# Antibody substitutions against an Undibacterium HNH nuclease domain

The binder, an antibody Fv, covers a surface of short strands, loops and a bit of helix on an HNH nuclease domain-containing protein from Undibacterium. Structures and binding effects are all computed, not measured, and may be mistaken.

Target: MSGNDPDVCRKDQCGAWICRKYYGNRESQYGWEIDHIKPESEEGGDELSNLRPLQWENNARKQEGRLTCPVTASGKNNISSN

Starting binder: VH: EVQLVESGGGLIQPGGSLRLSCAASGLTVRKWLMSWVRQAPGKGLEWVSVIVTESLTYYADSVKGRFTISRDNSKNTLYLQMNSLRAEDTAVYYCARGVLIMNSWGQGTLVTVSS VL: DIQMTQSPSSLSASVGDRVTITCQASQDIGSRLNWYQQKPGKAPKLLIYDASKLRTGVPSRFSGSGSGTDFTFTISSLQPEDIATYYCQQRLLELVTFGQGTRLEIK

Predicted structure:
């Protein structure tokens, strides 16, 4: 992700579109957040290798820390499976 | 043990410039998200900036265009270059390891911007 | 920007009291909320991350709950060393904001 291109979009680990300018925006289908792969209690935290971007619904709907990936890309849009 | 030590604070006139340093030990600055947070006297905490990579940095709107976060990986040191300083920039400036989870903080360095 | 509103702005309580502080986000942040303690003259310390997870070494009298927009921080039995200002923090890159703080004093 580049700080110089606000319209740059890429796919998260679930295959959902995320767009740079919608970081932290839960009102956009392209909104996304930073997820910690290992929790702080396991000495994770904000080490760069421990961070992944996730579309916000994919992040919110994890089950017991595991990705369930309800949101994926379809063309230029995202679709939800449920 | 993680230790963060800020320095470079002082008294400066409005419009002036100042560079803050944060020397780190017990962590490799290059591997972590690193932040600056400030606290005006008697006020609450305000996040200022984070460095993710040398080309990926973020700033609070109140400082955007005036402040630059950077680091020198050979010295394991984080910097905050502050330009066009204003009275409302008066605060204790902390460096912190992280931004999403700020789990280690320095002692702070005071910046006073006054005529 | 996500606004974080903390209540109350200050409170006084007796040793042994149950103390409750609330934090409200202007929009849904999930469980992306931390609580920090700042004793007078000191840097903040992280107590609770992800709304409810207690950092290792933090006494069990501290707890947090909530998700979405409404969050609660509780000290089950106030101790004299708990005199501090407490801050909530929502935790998204570029959108990191703190609540305005709650100053806790002992009667």
């Amino acid at each position: 992700m580049s700080g110089n291109d606000p319209d740059v979009c890429r796919k998260d680990q679930c295959g959902a579109w995320i767009c740079r300018k919608y970081y932290g925006n839960r009102e956009s289908q392209y909104g996304w957040e930073i997820d910690h792969i290992k929790p702080e209690s396991e000495e994770g935290g904000d080490e760069l290798s421990n961070l992944r971007p996730l579309q916000w619904e994919n992040n919110a709907r994890k089950q017991e820390g595991r990705l369930t990936c309800p949101v994926t890309a379809s063309g230029k849009n995202n679709i939800s499976s449920n | 043990e993680v230790q963060l030590v800020e320095s470079g604070g002082g008294l400066i006139q409005p419009g002036g410039s100042l560079r803050l340093s944060c020397a780190a030990s017990g962590l490799t600055v290059r591997k972590w998200l690193m932040s600056w947070v400030r606290q005006a006297p008697g006020k609450g905490l305000e996040w200022v900036s984070v460095i993710v990579t040398e080309s990926l940095t973020y700033y609070a709107d109140s400082v955007k265009g005036r402040f630059t976060i950077s680091r020198d990986n050979s010295k394991n040191t984080l910097y905050l270059q502050m330009n066009s300083l204003r009275a409302e920039d008066t605060a204790v400036y902390y460096c912190a390891r992280g931004v999403l989870i700020m789990n280690s903080w320095g002692q702070g360095t005071l910046v006073t911007v006054s005529s | 920007d996500i606004q974080m509103t903390q209540s109350p702005s200050s409170l006084s309580a007796s040793v042994g009291d149950r103390v409750t502080i609330t934090c409200q986000a202007s929009q849904d942040i999930g469980s992306r909320l931390n609580w920090y303690q700042q004793k007078p003259g000191k840097a903040p310390k992280l107590l609770i991350y992800d709304a409810s997870k207690l950092r290792t070494g933090v006494p069990s009298r501290f707890s947090g709950s909530g998700s979405g927009t409404d969050f609660t921080f509780t000290i089950s039995s106030l101790q004299p060393e708990d005199i501090a200002t407490y801050y909530c923090q929502q935790r998204l890159l570029e959108l990191v904001t703190f609540g305005q703080g709650t100053r806790l004093e002992i009667k």

Numbering is sequential along each chain. Binder residues are marked VH or VL; the rest are the target's. Each mutant is built from and compared with the reference, the best design so far.

## VH W32F, V52T, Y58K and VL L93F

VH W32 rests on G45, D46 and E47, VH V52 grazes L48, and VH Y58 has no lasting contact. VL L93 touches I34 and hydrogen-bonds to Y23 through backbone. Would this mutant bind better or worse?

Far worse, the model predicts. No reliable pose emerges, so the cause is unclear.

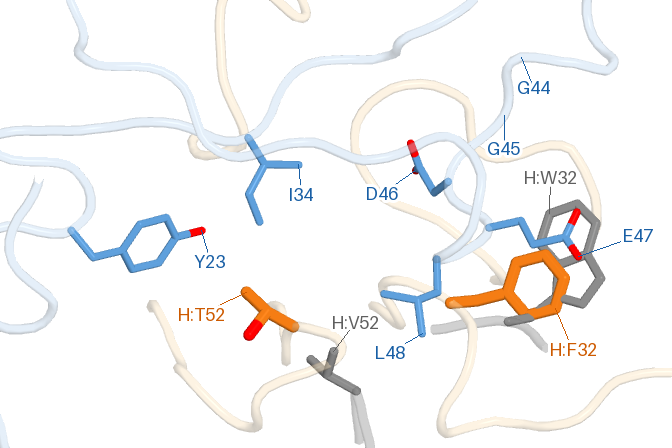
VH W32F and V52T near target D46, E47 and L48, with old side chains gray, new ones orange and target residues blue. Each close-up shows one of several predicted models, with close polar atoms joined by dashes; the text follows the consensus of the predictions, so the two can differ.

## VH L33F, L56E, L100R and VL Y49R

VH L33 and L100 hydrogen-bond to D46 and touch L48/L51 and I34/H36, respectively. VH L56 skims S2 and R20; VL Y49 meets E40 and S41. Does the modelled complex tighten or loosen?

It loosens greatly, and its geometry becomes uncertain. Burying arginine beside I34 may be costly, but nothing isolates that.

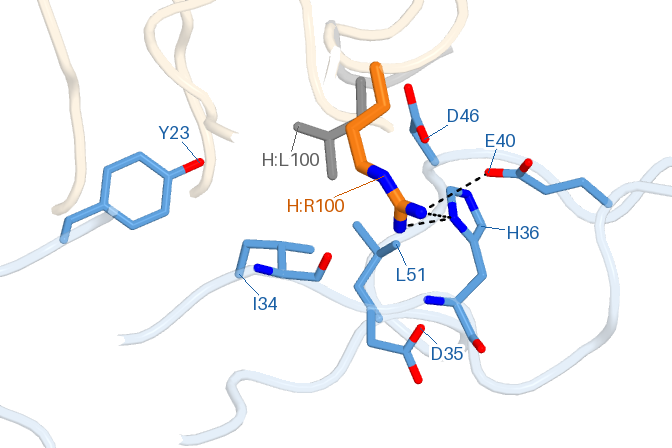
VH L100R near I34, H36 and D46.

## VH L100F

The leucine lies against I34, H36 and D46. Is it true that phenylalanine would impair recognition?

Not true; predicted recognition stays steady. The ring keeps these contacts, suggesting room for either hydrophobe, although hydrogen bonds to E40 and S41 disappear elsewhere.

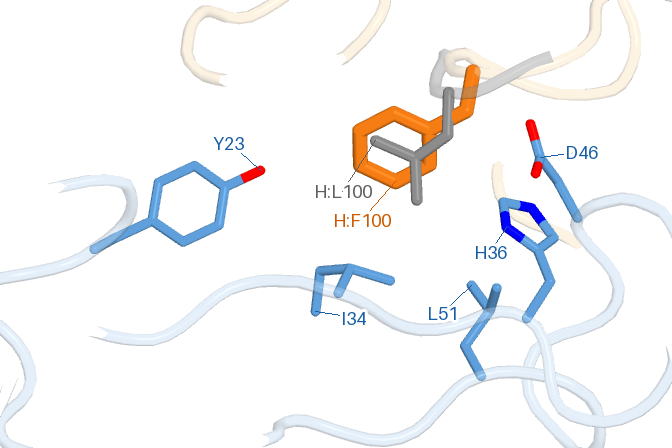
VH L100F with I34, H36 and D46.

## VL Y49H

This framework tyrosine leans on E40 and hydrogen-bonds to S41. Is histidine an improvement?

No, it is computed to be on par. Histidine still meets E40, while the S41 bond and a VH N103 bond to E40 vanish, so both seem dispensable.

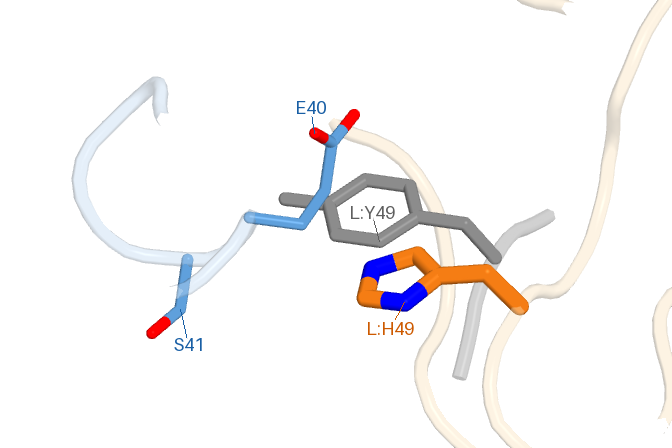
VL Y49H beside E40 and S41.

## VH V99N and VL Y49H, E94F, L95Q

VH V99 has a backbone hydrogen bond to D46, VL Y49 meets E40 and S41, VL E94 touches Y23, and VL L95 brushes Y23 and G24. Do these substitutions weaken binding?

No, they strengthen predicted binding, and this mutant becomes the reference. VH N99 keeps the D46 bond. VL F94 reaches I34 and takes over the backbone bond to Y23 from VL L93. A ring may suit this nonpolar patch better than a carboxylate, though its share is unknown.

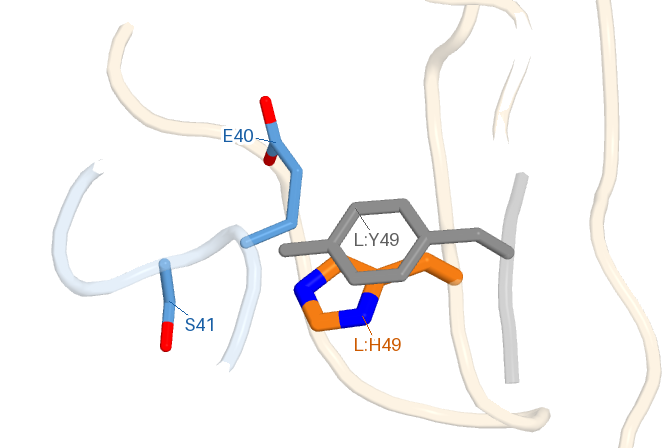
VL Y49H next to E40 and S41.

## VH L100F, I101Y and VL F94Y

VH L100 contacts I34 and H36, VH I101 contacts H36 and E40, and VL F94 meets I34 and Y23. Would binding be better or worse?

Better, by prediction, and all three carry forward. VH F100 adds packing against D46, VL Y94 against Y23, and VH Y101 keeps its predecessor's partners. Broader aromatic coverage may help, though VH L100F alone was neutral earlier.

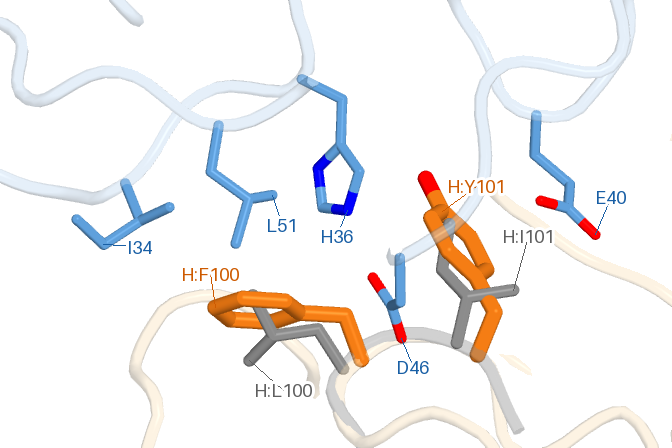
VH L100F and I101Y with I34, H36, E40 and D46.

## VL L93E

The leucine sits against Y23 and G24. Does glutamate tighten or loosen the modelled complex?

It loosens it. The G24 contact goes, and a new salt bridge from VL R32 to E33 does not compensate. This spot probably prefers an uncharged side chain.

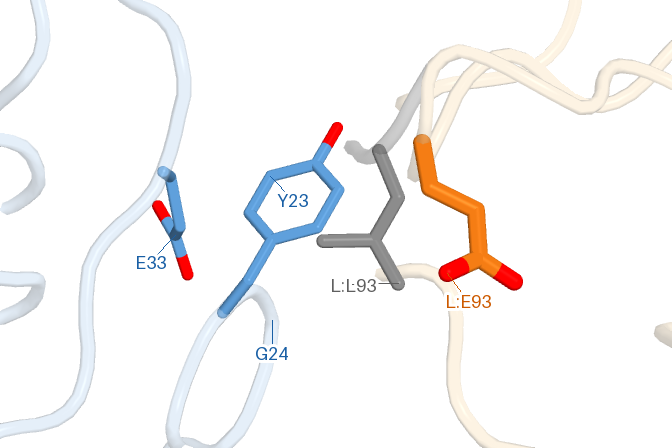
VL L93E near Y23, G24 and E33.

## VH R30Q, V52A, F100L, Y101E

VH R30 and V52 only graze L48. VH F100 covers I34, H36 and D46, and VH Y101 covers H36 and E40. Is it true that recognition would suffer?

True, predicted recognition is impaired, despite new bonds from VL T56 to E42. VH L100 loses packing against D46, and VH E101 leaves H36 and E40. Repulsion from this acidic loop may contribute.

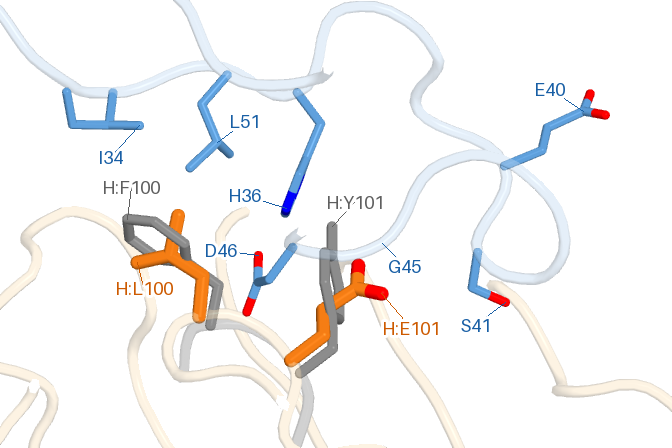
VH F100L and Y101E near H36, E40 and D46.

## VH W32Y, L33Q, G98R

VH W32 lies on D46 and E47, VH L33 nestles against D46, L48 and L51, and VH G98 skims D46. Is this mutant an improvement?

No, it is a large predicted step backward, with no trustworthy pose. Lost hydrophobic packing or crowding by arginine could be responsible.

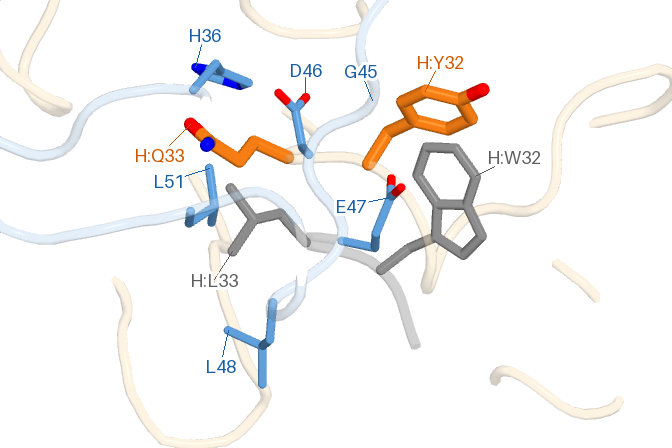
VH L33Q and W32Y near D46, E47, L48 and L51.

## VL Y94L

The tyrosine touches Y23 and I34, with a backbone bond to Y23. Does leucine weaken binding?

No, predicted binding looks unaffected, and the reference stays. Leucine preserves these contacts, so nonpolar bulk appears sufficient without a ring.

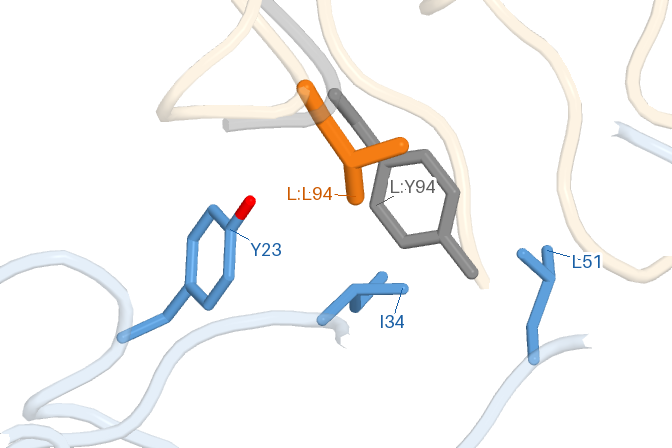
VL Y94L against Y23 and I34.

## VH W32Y, F100V, Y101R and VL S52K

The three VH aromatics together cover I34, H36, E40, D46 and E47; VL S52 makes no consistent contact. Would this mutant bind better or worse?

Much worse, according to the model, which cannot place it confidently. Added positive charge seemingly cannot replace the aromatic packing.

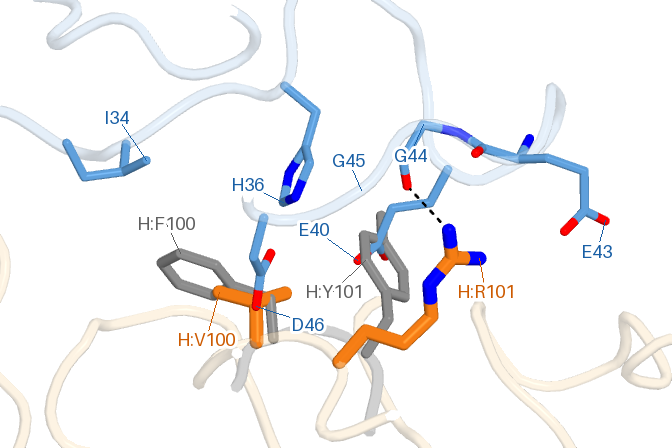
VH Y101R and F100V near I34, H36, E40 and D46.

## VH N99Y and VL R32N, H49Y

VH N99 has a backbone bond to D46, and VL H49 touches E40 and S41. VL R32 hydrogen-bonds to N59, close to the like-charged R26 and K62. Does the modelled complex tighten or loosen?

It loosens sharply. The D46 bond survives and VL Y49 regains the S41 bond, but VL N32 disengages and VL Y94 leaves I34. Losing arginine's reach to N59 is a plausible, unproven cause.

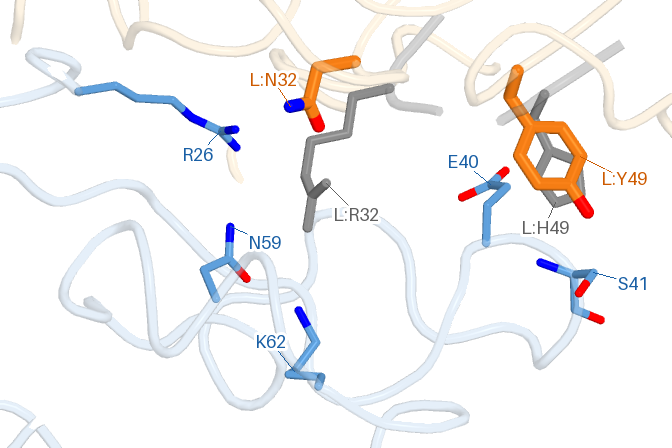
VL H49Y and R32N with E40, S41 and N59.

## VH W32Y and VL D28M, D50K

VH W32 contacts D46 and E47, while VL D28 brushes R26 and VL D50 brushes E40. Is it true that recognition would be impaired?

True, it is predicted to decline. VH Y32 keeps only E47, VL K50 finds no partner, and VH Y101 slips off H36. New salt bridges to D35 and E40 apparently cannot offset the lost packing.

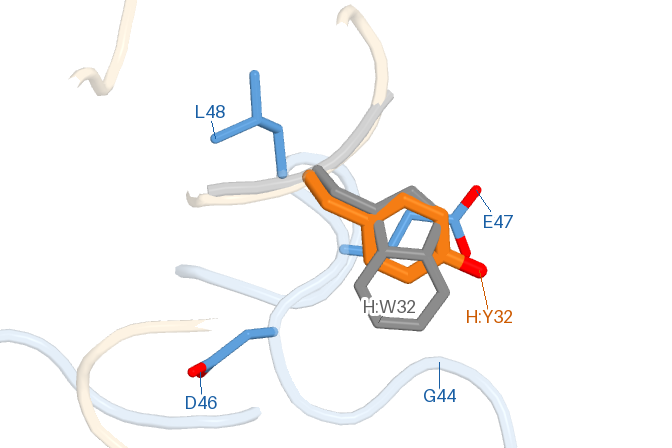
VH W32Y beside D46 and E47.

## VH Y101K

The tyrosine lies across H36 and E40, with a backbone bond to D46. Is lysine an improvement?

No, it is a computed step backward, even with new salt bridges elsewhere. Like glutamate earlier, lysine keeps only the D46 bond, suggesting this position needs packing more than either charge.

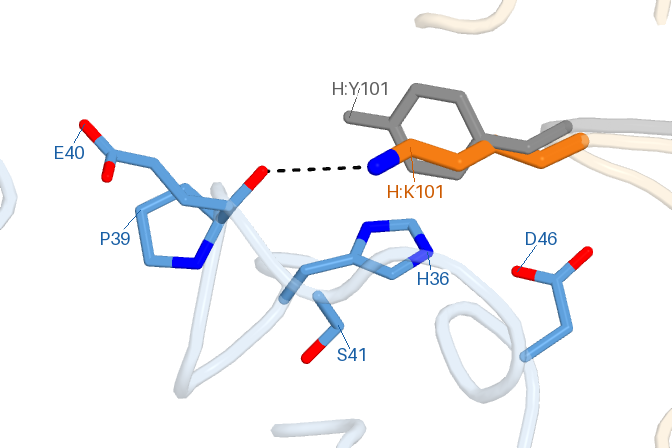
VH Y101K near H36, E40 and D46.

## VL G30N

The glycine has no stable target contact. Does asparagine weaken binding?

No, it strengthens predicted binding and is kept. The amide hydrogen-bonds to R26 and the residue rests against A60, probably extending the interface at its edge.

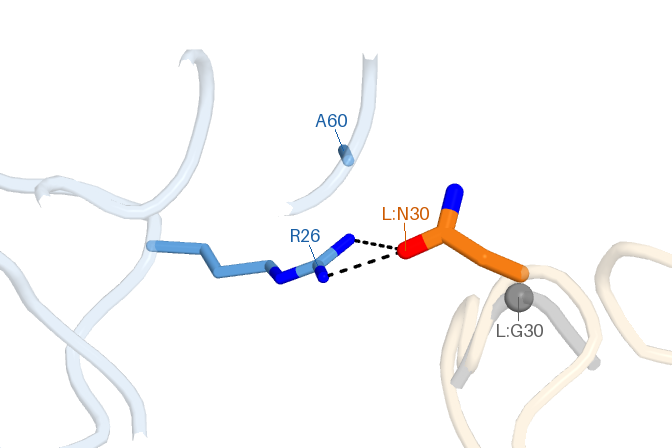
VL G30N with R26 and A60.

## What the target wants

The VL G30N mutant is the overall best, predicted to bind far better than the start. It also carries VH V99N, L100F and I101Y, and VL Y49H, E94Y and L95Q.

Final binder: VH: EVQLVESGGGLIQPGGSLRLSCAASGLTVRKWLMSWVRQAPGKGLEWVSVIVTESLTYYADSVKGRFTISRDNSKNTLYLQMNSLRAEDTAVYYCARGNFYMNSWGQGTLVTVSS VL: DIQMTQSPSSLSASVGDRVTITCQASQDINSRLNWYQQKPGKAPKLLIHDASKLRTGVPSRFSGSGSGTDFTFTISSLQPEDIATYYCQQRLLYQVTFGQGTRLEIK

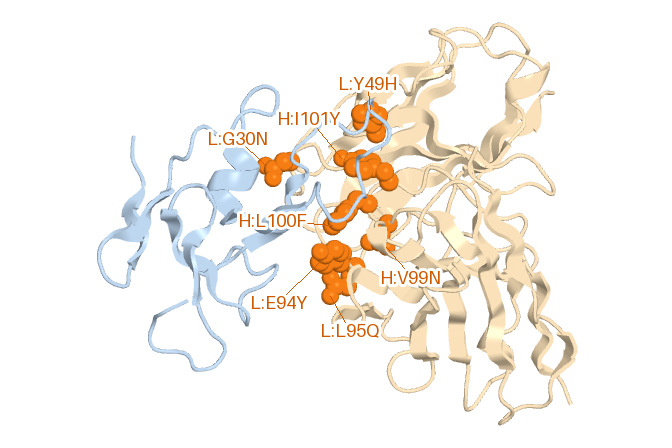
The final complex, with the target pale blue, the binder pale orange and side chains that differ from the start as orange spheres.

The predictions favor preserving the backbone bonds from VH 33 and 99–101 to D46, and from VH 31 to L48. Around them, they favor phenylalanine or leucine at VH 100 over I34 and H36, and tyrosine at VH 101 over H36 and E40. Near Y23, they favor leucine at VL 93 and a bulky hydrophobe at VL 94. At the polar edge, VL N30 suits R26, while VL 49 accepts histidine or tyrosine.

VH W32, VH L33 and VL R32 look worth keeping, although none was changed alone. The predictions disfavor charge at VH 101 or VL 93, and trading packing for salt bridges, however acidic the target's surface looks.